# Design review: a nanobody against TorD

The target is the cytoplasmic chaperone TorD from Enterobacterales, or possibly one domain of it.

Target sequence: MGKPMTTELSALKEAIALAGSQSELARRISKLTCTNVKQQQVWNWVNRSQKTPSKHVIAIESVTGVSRSKLRPDLYPS

Starting nanobody, numbered sequentially along the chain: QVQLVESGGGSVQPGESLRLSCQASGRLDSLYAMAWYRQAPGKQRELVARIGITGGTIYGDSAWGRFTISRDNTRNTVYLQMTSLNVEDTAVYYCNGLGFLSPESPRLEDYWGRGTQVTVSS

Here is the predicted structure of the unmutated complex.
Amino acid sequence: MGKPMTTELSALKEAIALAGSQSELARRISKLTCTNVKQQQVWNWVNRSQKTPSKHVIAIESVTGVSRSKLRPDLYPS
Amino acid sequence: QVQLVESGGGSVQPGESLRLSCQASGRLDSLYAMAWYRQAPGKQRELVARIGITGGTIYGDSAWGRFTISRDNTRNTVYLQMTSLNVEDTAVYYCNGLGFLSPESPRLEDYWGRGTQVTVSS
């Protein structure tokens, strides 16, 4: 019995798959933004928040090509 | 659970083009991305390109604007269009799929095809 997946979570999971792993997504975000995003934070986004945090949406779009309107349609309506 | 079958490999001369295809079958609803990797003799397998279910793309350094990945969702097929091929592109090209074990799992699983040989020689 699986629960329905939100568009936001599906887009985040696509971004992780495009990067290849949670660790690699974290590394690419960190490199782009000159910050220190850790794999554990990406894990929390998937398993606890079940959406991309607003401060990382643009970076994730930039490194993966997954649209900001799919990652956070509440913040970036299309 | 996911089967990947590559085609389109072969022998070409430098400067020519080649299009690889990878058809996916099985549990396709779990796939979030598909990719092309390559492995030349004596080298480690490397990412060439990856494409997500909504069309986002990532290219490896070896693609360098010469290769284009694309997806036909109606045929569950991913393509690699290769242009301006040179001898350094000689490799076995592997189709890869990335999926999650379940909707709640954070772990990605890799699925691999058998590979298709691309040989560029003058």

All structures and binding effects here are computed estimates, and none has been measured.

## Trial 1: Arg50Pro

Arg50Pro is evaluated for its effect on binding, and the prediction is unfavorable. In CDR2, Arg50 lies against target Leu18 and hydrogen-bonds to its backbone. With proline, the nanobody has no reliable modelled placement. Proline has neither the reach nor the donor groups of arginine, and it may also distort the local backbone. The starting design remains the incumbent.

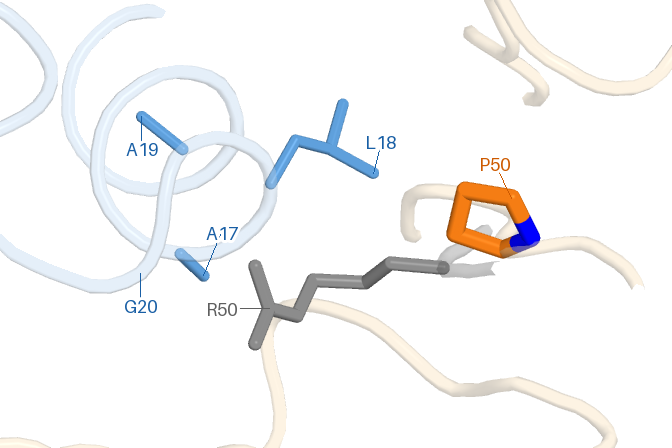
Arg50Pro beside target Ala17, Leu18, Ala19 and Gly20, with the old side chain gray, the new one orange and the target's residues blue. Dashes in these pictures mark polar contacts in a single prediction; some don't hold up in repeat predictions, and the text doesn't count them.

## Trial 2: Ser102Asn

With Ser102Asn, predicted binding holds steady versus the incumbent. Ser102 in CDR3 only grazes target Lys13, and asparagine makes no consistent contact. Binder Pro106 also loses its packing against target Trp43, at no evident cost. Position 102 appears peripheral, and the replacement is not kept.

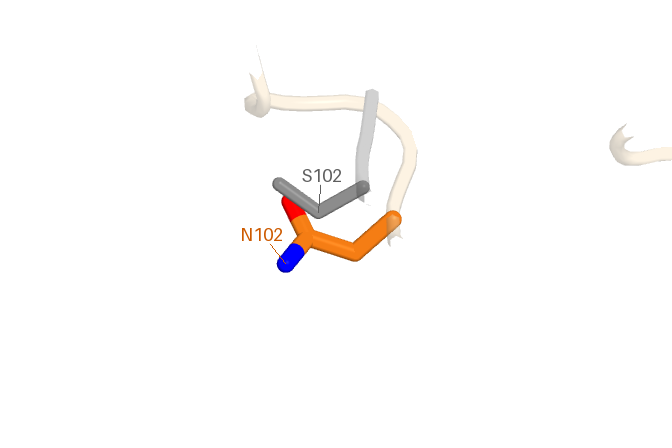
Ser102Asn, with no target residue near enough to be drawn.

## Trial 3: Ala33Phe, Phe100Tyr, Ser105Asp

Together, Ala33Phe, Phe100Tyr and Ser105Asp are predicted to destabilize the complex severely. In the incumbent, CDR1 Ala33 sits against target Ala17. In CDR3, Phe100 rests on target Lys13 and Ile16, while Ser105 brushes Lys13. The variant has no dependable pose and is dropped. A phenyl ring may not fit where two alanines meet, but the trial cannot single out one replacement.

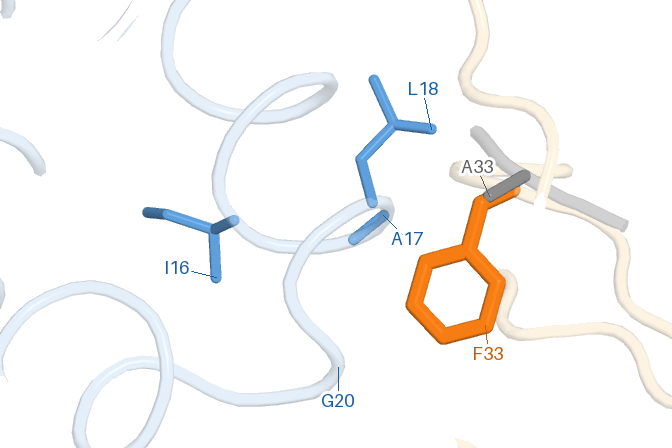
Ala33Phe overlaid on the incumbent's pose, near target Ile16, Ala17, Leu18 and Gly20.

## Trial 4: Tyr32Gln

After Tyr32Gln, the binder is expected to bind far more loosely. Tyr32 in CDR1 covers Ser10, Lys13 and Glu14 on a target helix, where its ring can lie along the hydrocarbon stems of the charged side chains. Flexible, polar glutamine offers no such flat face, which may explain why no convincing complex emerges. Tyrosine stays.

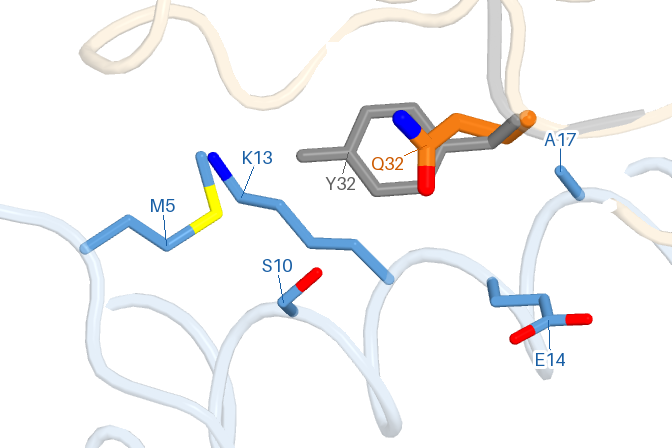
Tyr32Gln among target Met5, Ser10, Lys13, Glu14 and Ala17.

## Trial 5: Tyr32Ala, Gly52Arg, Ser105Trp

Against the incumbent, the combination of Tyr32Ala, Gly52Arg and Ser105Trp loses heavily on predicted binding. Alanine removes the ring that covers target Ser10, Lys13 and Glu14. Arginine adds a long side chain in CDR2 where glycine skims target Glu14 and Leu18, and tryptophan adds bulk near target Lys13. Lost packing or crowding could each account for the uncertain pose. All three are discarded.

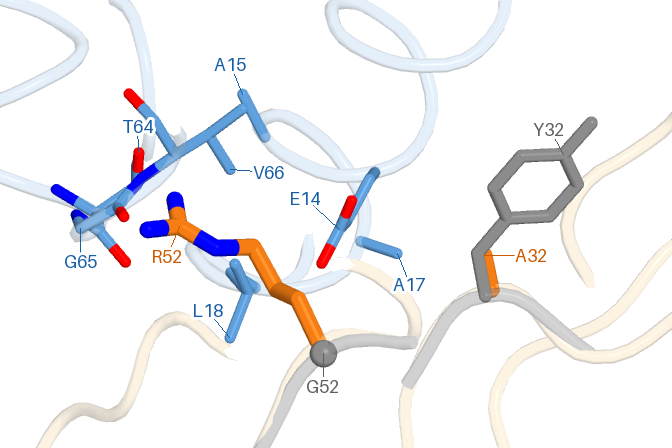
Tyr32Ala and Gly52Arg overlaid on the incumbent's pose, with target Glu14, Ala15, Ala17, Leu18, Thr64, Gly65 and Val66.

## Trial 6: Ala33Ser, Ile51Ser, Gly52Asn

Computed for Ala33Ser, Ile51Ser and Gly52Asn: much weaker binding. Ala33 originally meets target Ala17, while CDR2 Ile51 and Gly52 lightly touch target Leu18. The variant cannot be placed with confidence and is set aside. Added polarity plausibly suits this nonpolar patch poorly, though removing Ile51 could also disturb the nanobody's own core.

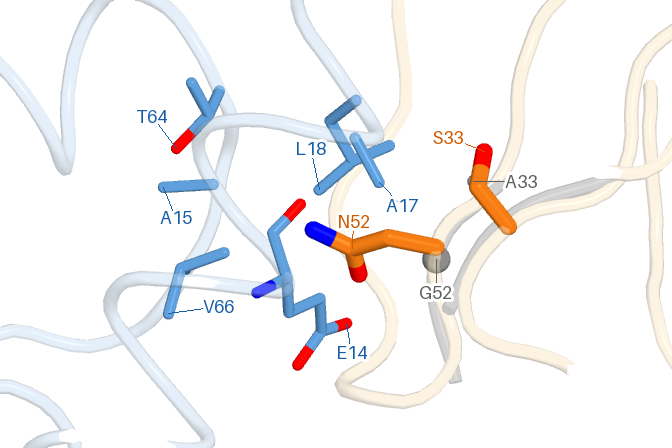
Gly52Asn and Ala33Ser overlaid on the incumbent's pose, with target Glu14, Ala15, Ala17, Leu18, Thr64 and Val66.

## Trial 7: Tyr32Ile

Tyr32Ile is assessed next, and the predicted effect is strongly unfavorable. The packing on target Ser10, Lys13 and Glu14 gives way to an ill-defined complex. Since both nonpolar isoleucine and polar glutamine fare badly, the position seems to need the breadth of an aromatic ring. The incumbent stands.

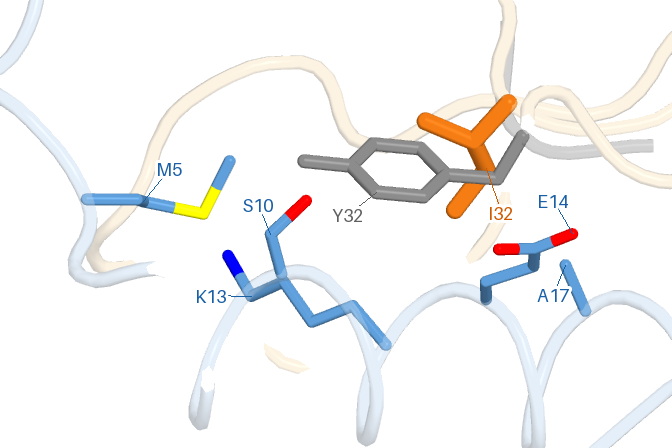
Tyr32Ile with target Met5, Ser10, Lys13, Glu14 and Ala17.

## Trial 8: Pro106Val

With Pro106Val, predicted binding improves over the incumbent. Pro106 in CDR3 leans on target Trp43, whereas valine settles against the helical target residues Val46 and Asn47. The backbone of neighboring binder Ser105 also gains a hydrogen bond to target Lys13. Releasing proline's constraint may let the loop seat better while keeping a nonpolar contact. This variant becomes the incumbent.

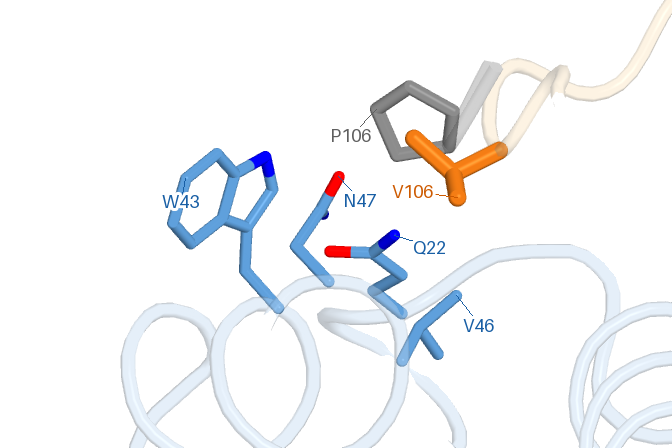
Pro106Val near target Gln22, Trp43, Val46 and Asn47.

## Trial 9: Phe100Tyr

Phe100Tyr is predicted to stabilize the complex. Tyrosine preserves the ring's packing against target Lys13 and adds a hydrogen bond to that residue's backbone, presumably through its hydroxyl. The replacement is carried forward. Its benefit here suggests that the other replacements caused the loss in trial 3, although that background still had Pro106.

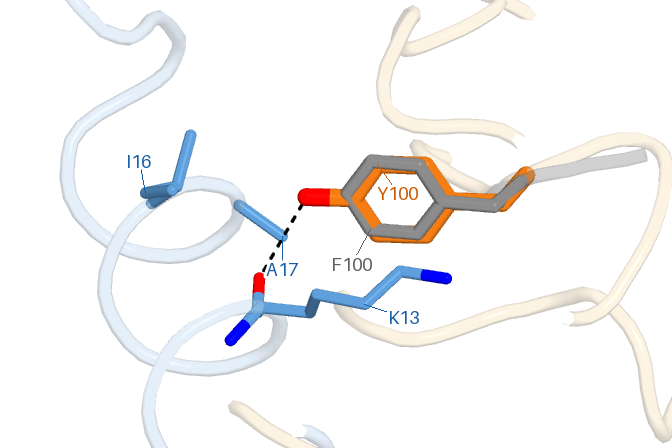
Phe100Tyr beside target Lys13, Ile16 and Ala17.

## Trial 10: Arg50Asp, Leu98Phe, Tyr100Leu

After Arg50Asp, Leu98Phe and Tyr100Leu, the binder is expected to bind much more loosely. In the incumbent, Arg50 hydrogen-bonds to the backbone of target Leu18 and Ala19, CDR3 Leu98 rests on target Ala17, and Tyr100 engages target Lys13. Aspartate cannot donate to backbone carbonyls, phenylalanine needs more room, and leucine lacks both ring and hydroxyl. Any of these could explain the absence of a credible pose, and none is kept.

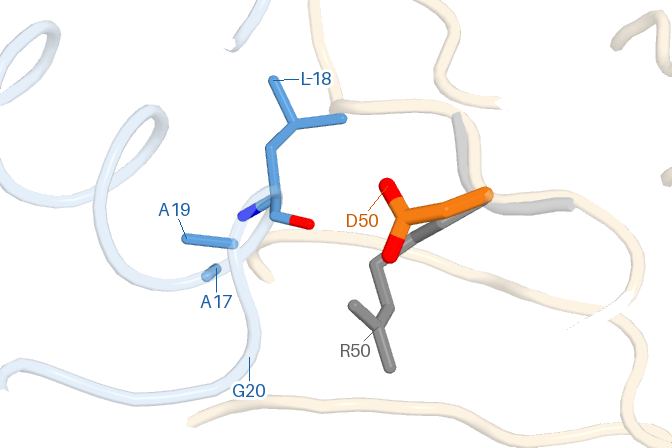
Arg50Asp overlaid on the incumbent's pose, near target Ala17, Leu18, Ala19 and Gly20.

## Trial 11: Tyr32Trp

Against the incumbent, Tyr32Trp ties on predicted binding. Tyrosine at this stage packs on target Lys13 and Glu14, and the larger indole extends to target Met5 and Ser10. Meanwhile, binder Leu98 shifts from target Ala17 to Gly20, and binder Val106 loses target Asn47. These changes may cancel out. The tie supports an aromatic preference at position 32, but tyrosine is retained.

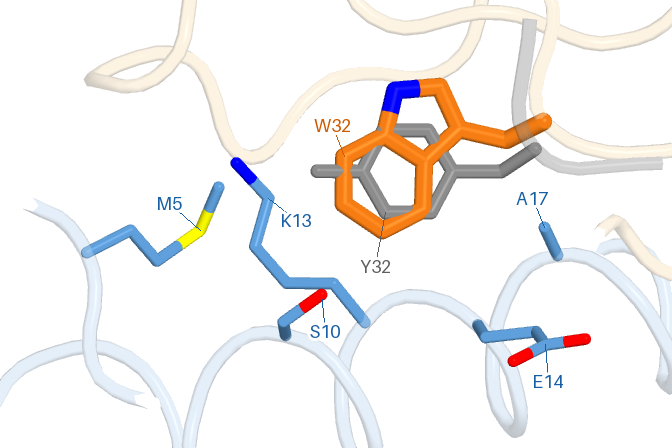
Tyr32Trp among target Met5, Ser10, Lys13, Glu14 and Ala17.

## Trial 12: Tyr32Trp, Thr54Ser, Gly56Ala

Computed for Tyr32Trp, Thr54Ser and Gly56Ala: tighter binding. Trp32 again spans target Met5, Ser10, Lys13 and Glu14. In CDR2, Ser54 preserves threonine's backbone and side-chain hydrogen bonds to target Glu14 but gives up packing on Glu14 and Lys70. Ala56 turns glycine's glancing contact into packing on target Leu18 and Gly65. Elsewhere, binder Leu98 gains target Gly20, and binder Ile58 loses target Arg28.

Because tryptophan alone ties, the gain probably involves one or both CDR2 replacements, perhaps with the alanine methyl filling a small gap. Their contributions are not separated, and all three replacements enter the incumbent.

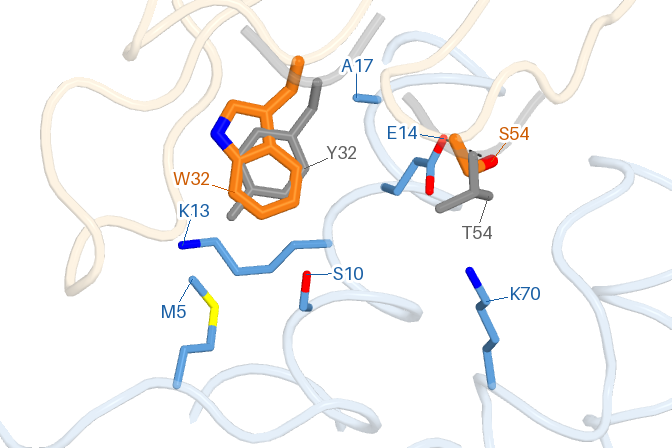
Tyr32Trp and Thr54Ser with target Met5, Ser10, Lys13, Glu14, Ala17 and Lys70.

## Trial 13: Ile53Asp

Ile53Asp is evaluated, and the predicted effect on binding is strongly unfavorable. The backbone of this CDR2 residue still hydrogen-bonds to target Glu14, but the side-chain packing on Glu14 disappears. Aspartate also brings a negative charge near the glutamate, so repulsion probably compounds the loss of nonpolar contact. Isoleucine stays.

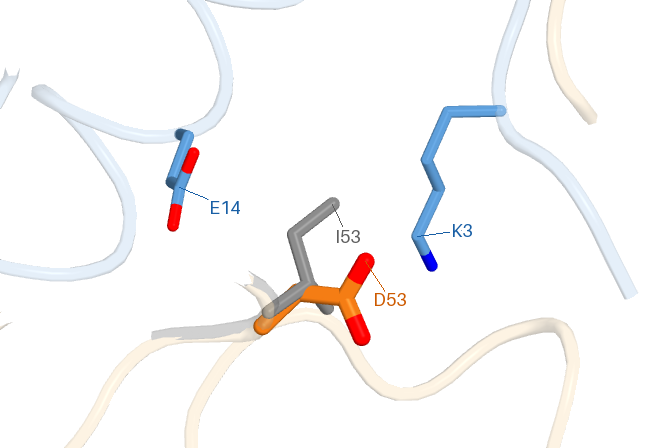
Ile53Asp near target Lys3 and Glu14.

## Trial 14: Glu104Asn

With Glu104Asn, predicted binding holds level with the incumbent. Glu104 in CDR3 hydrogen-bonds to the backbone of target Gly2, while the shorter, neutral asparagine only brushes target Lys13. A bond to a probably mobile chain end may be worth little. The replacement is not adopted.

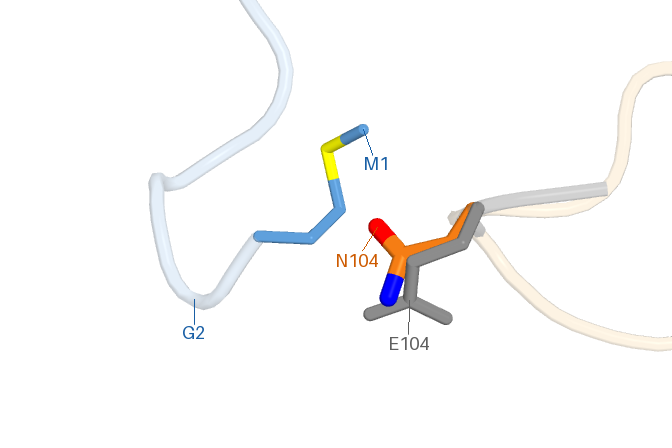
Glu104Asn beside target Met1 and Gly2.

## Trial 15: Ala56Val, Tyr100Ile, Ser102Trp

Together, Ala56Val, Tyr100Ile and Ser102Trp are predicted to destabilize the complex greatly. Val56 keeps alanine's contacts with target Leu18 and Gly65, and Trp102 merely skims target Met5 and Lys13. Ile100 still packs on Lys13 but lacks tyrosine's hydrogen bond. The backbones of binder Pro103 and Ser105 also lose their bonds to Lys13, and binder Val106 leaves target Val46.

A new contact between binder Leu108 and target Ser21 does not compensate. The pattern suggests that CDR3 is unseated, though the responsible replacement is not isolated. The incumbent is unchanged.

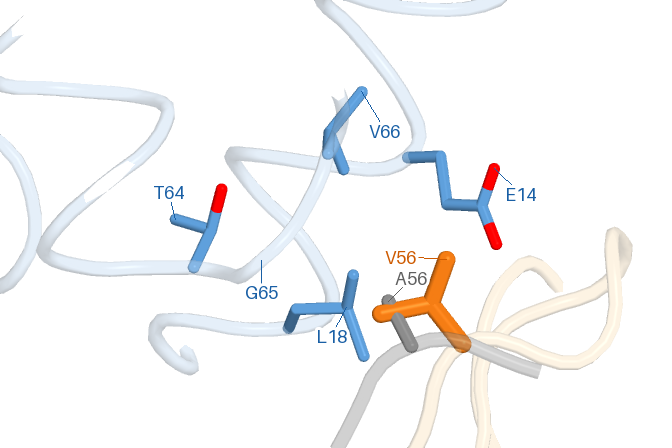
Ala56Val among target Glu14, Leu18, Thr64, Gly65 and Val66.

## Trial 16: Ala56Phe, Tyr100Lys, Glu104Ser

After Ala56Phe, Tyr100Lys and Glu104Ser, the binder is expected to bind far more loosely. Phenylalanine may overfill alanine's space at target Leu18 and Gly65, and lysine puts a like charge beside target Lys13. Serine replaces the glutamate that reaches target Gly2, probably a lesser matter given trial 14. With no trustworthy pose, these explanations remain tentative, and the variant is dropped.

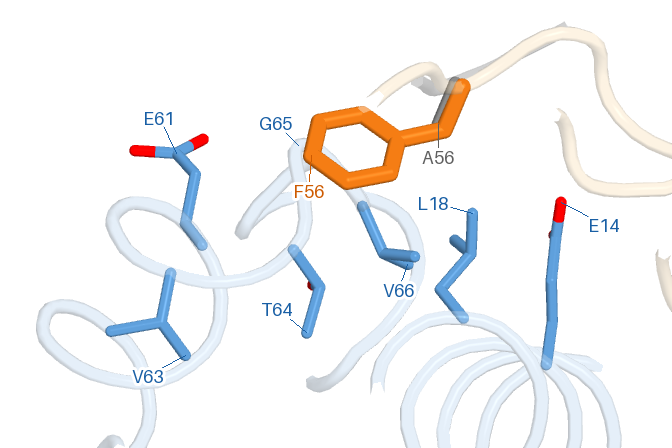
Ala56Phe overlaid on the incumbent's pose, with target Glu14, Leu18, Glu61, Val63, Thr64, Gly65 and Val66.

## Trial 17: Glu104Asp

Against the incumbent, Glu104Asp ties on predicted binding. Aspartate keeps the charge but loses the hydrogen bond to target Gly2 and finds no lasting substitute. As with asparagine, that bond appears dispensable. Glu104 remains.

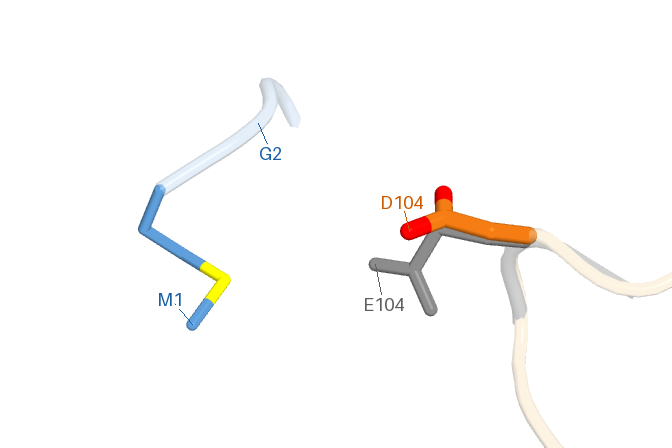
Glu104Asp beside target Met1 and Gly2.

## Trial 18: Trp32Gln

Computed for Trp32Gln: weaker binding. Glutamine gives up the indole's coverage of target Met5, Ser10, Lys13 and Glu14 and packs only on target Ala17. Unlike in trial 4, the complex retains a defined pose, perhaps because the intervening replacements support it elsewhere. Tryptophan stays.

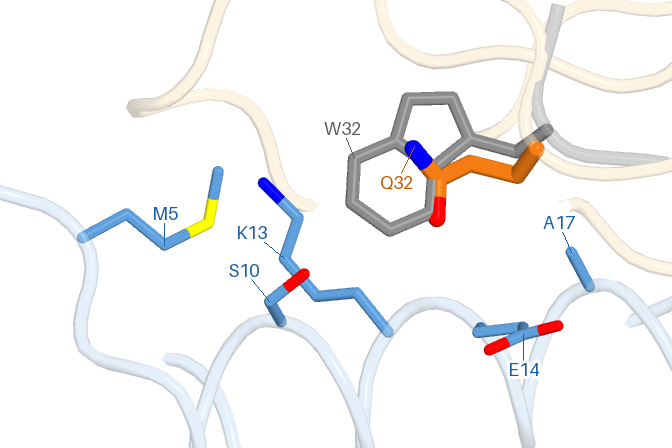
Trp32Gln among target Met5, Ser10, Lys13, Glu14 and Ala17.

## The resulting design

The best design is the incumbent from trial 12, carrying Tyr32Trp, Thr54Ser, Gly56Ala, Phe100Tyr and Pro106Val. Its predicted binding is far better than that of the start, and its interface is modelled with confidence.

Final sequence: QVQLVESGGGSVQPGESLRLSCQASGRLDSLWAMAWYRQAPGKQRELVARIGISGATIYGDSAWGRFTISRDNTRNTVYLQMTSLNVEDTAVYYCNGLGYLSPESVRLEDYWGRGTQVTVSS

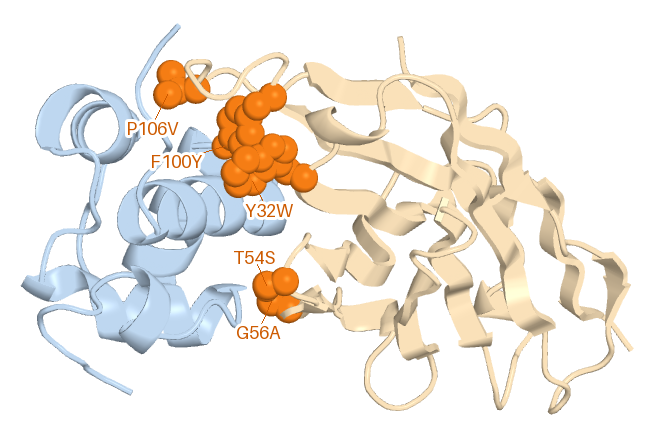
The whole final complex, with the target pale blue, the binder pale orange and the side chains that differ from the start shown as orange spheres.

## What this target wants from a binder

The predictions favor a binder that covers the target helix from Ser10 to Ala19, centered on Lys13, Glu14, Ala17 and Leu18. Around target Lys13, they favor tyrosine or tryptophan at binder position 32, tyrosine at 100, and a CDR3 backbone that can hydrogen-bond through positions 103 and 105. Valine at 106 is preferred to proline and reaches target Val46.

At target Glu14, the favored arrangement pairs nonpolar binder Ile53 with a small hydroxyl side chain at 54. Binder Arg50 supplies donors to the backbone of target Leu18 and Ala19. Binder Ala33, Ala56, Ile58, Leu98 and Leu108 provide nonpolar packing across target Ile16, Ala17 and Leu18, although none is tested alone. Binder positions 102 and 104 tolerate the modest polar replacements tried.

The predictions argue against losing the aromatic ring at 32, placing an acid at 53, or putting proline at 50. More tentatively, since the evidence comes from combined replacements, they discourage added bulk at 33, 52 or 98, anything larger than alanine at 56, and a nonaromatic side chain at 100.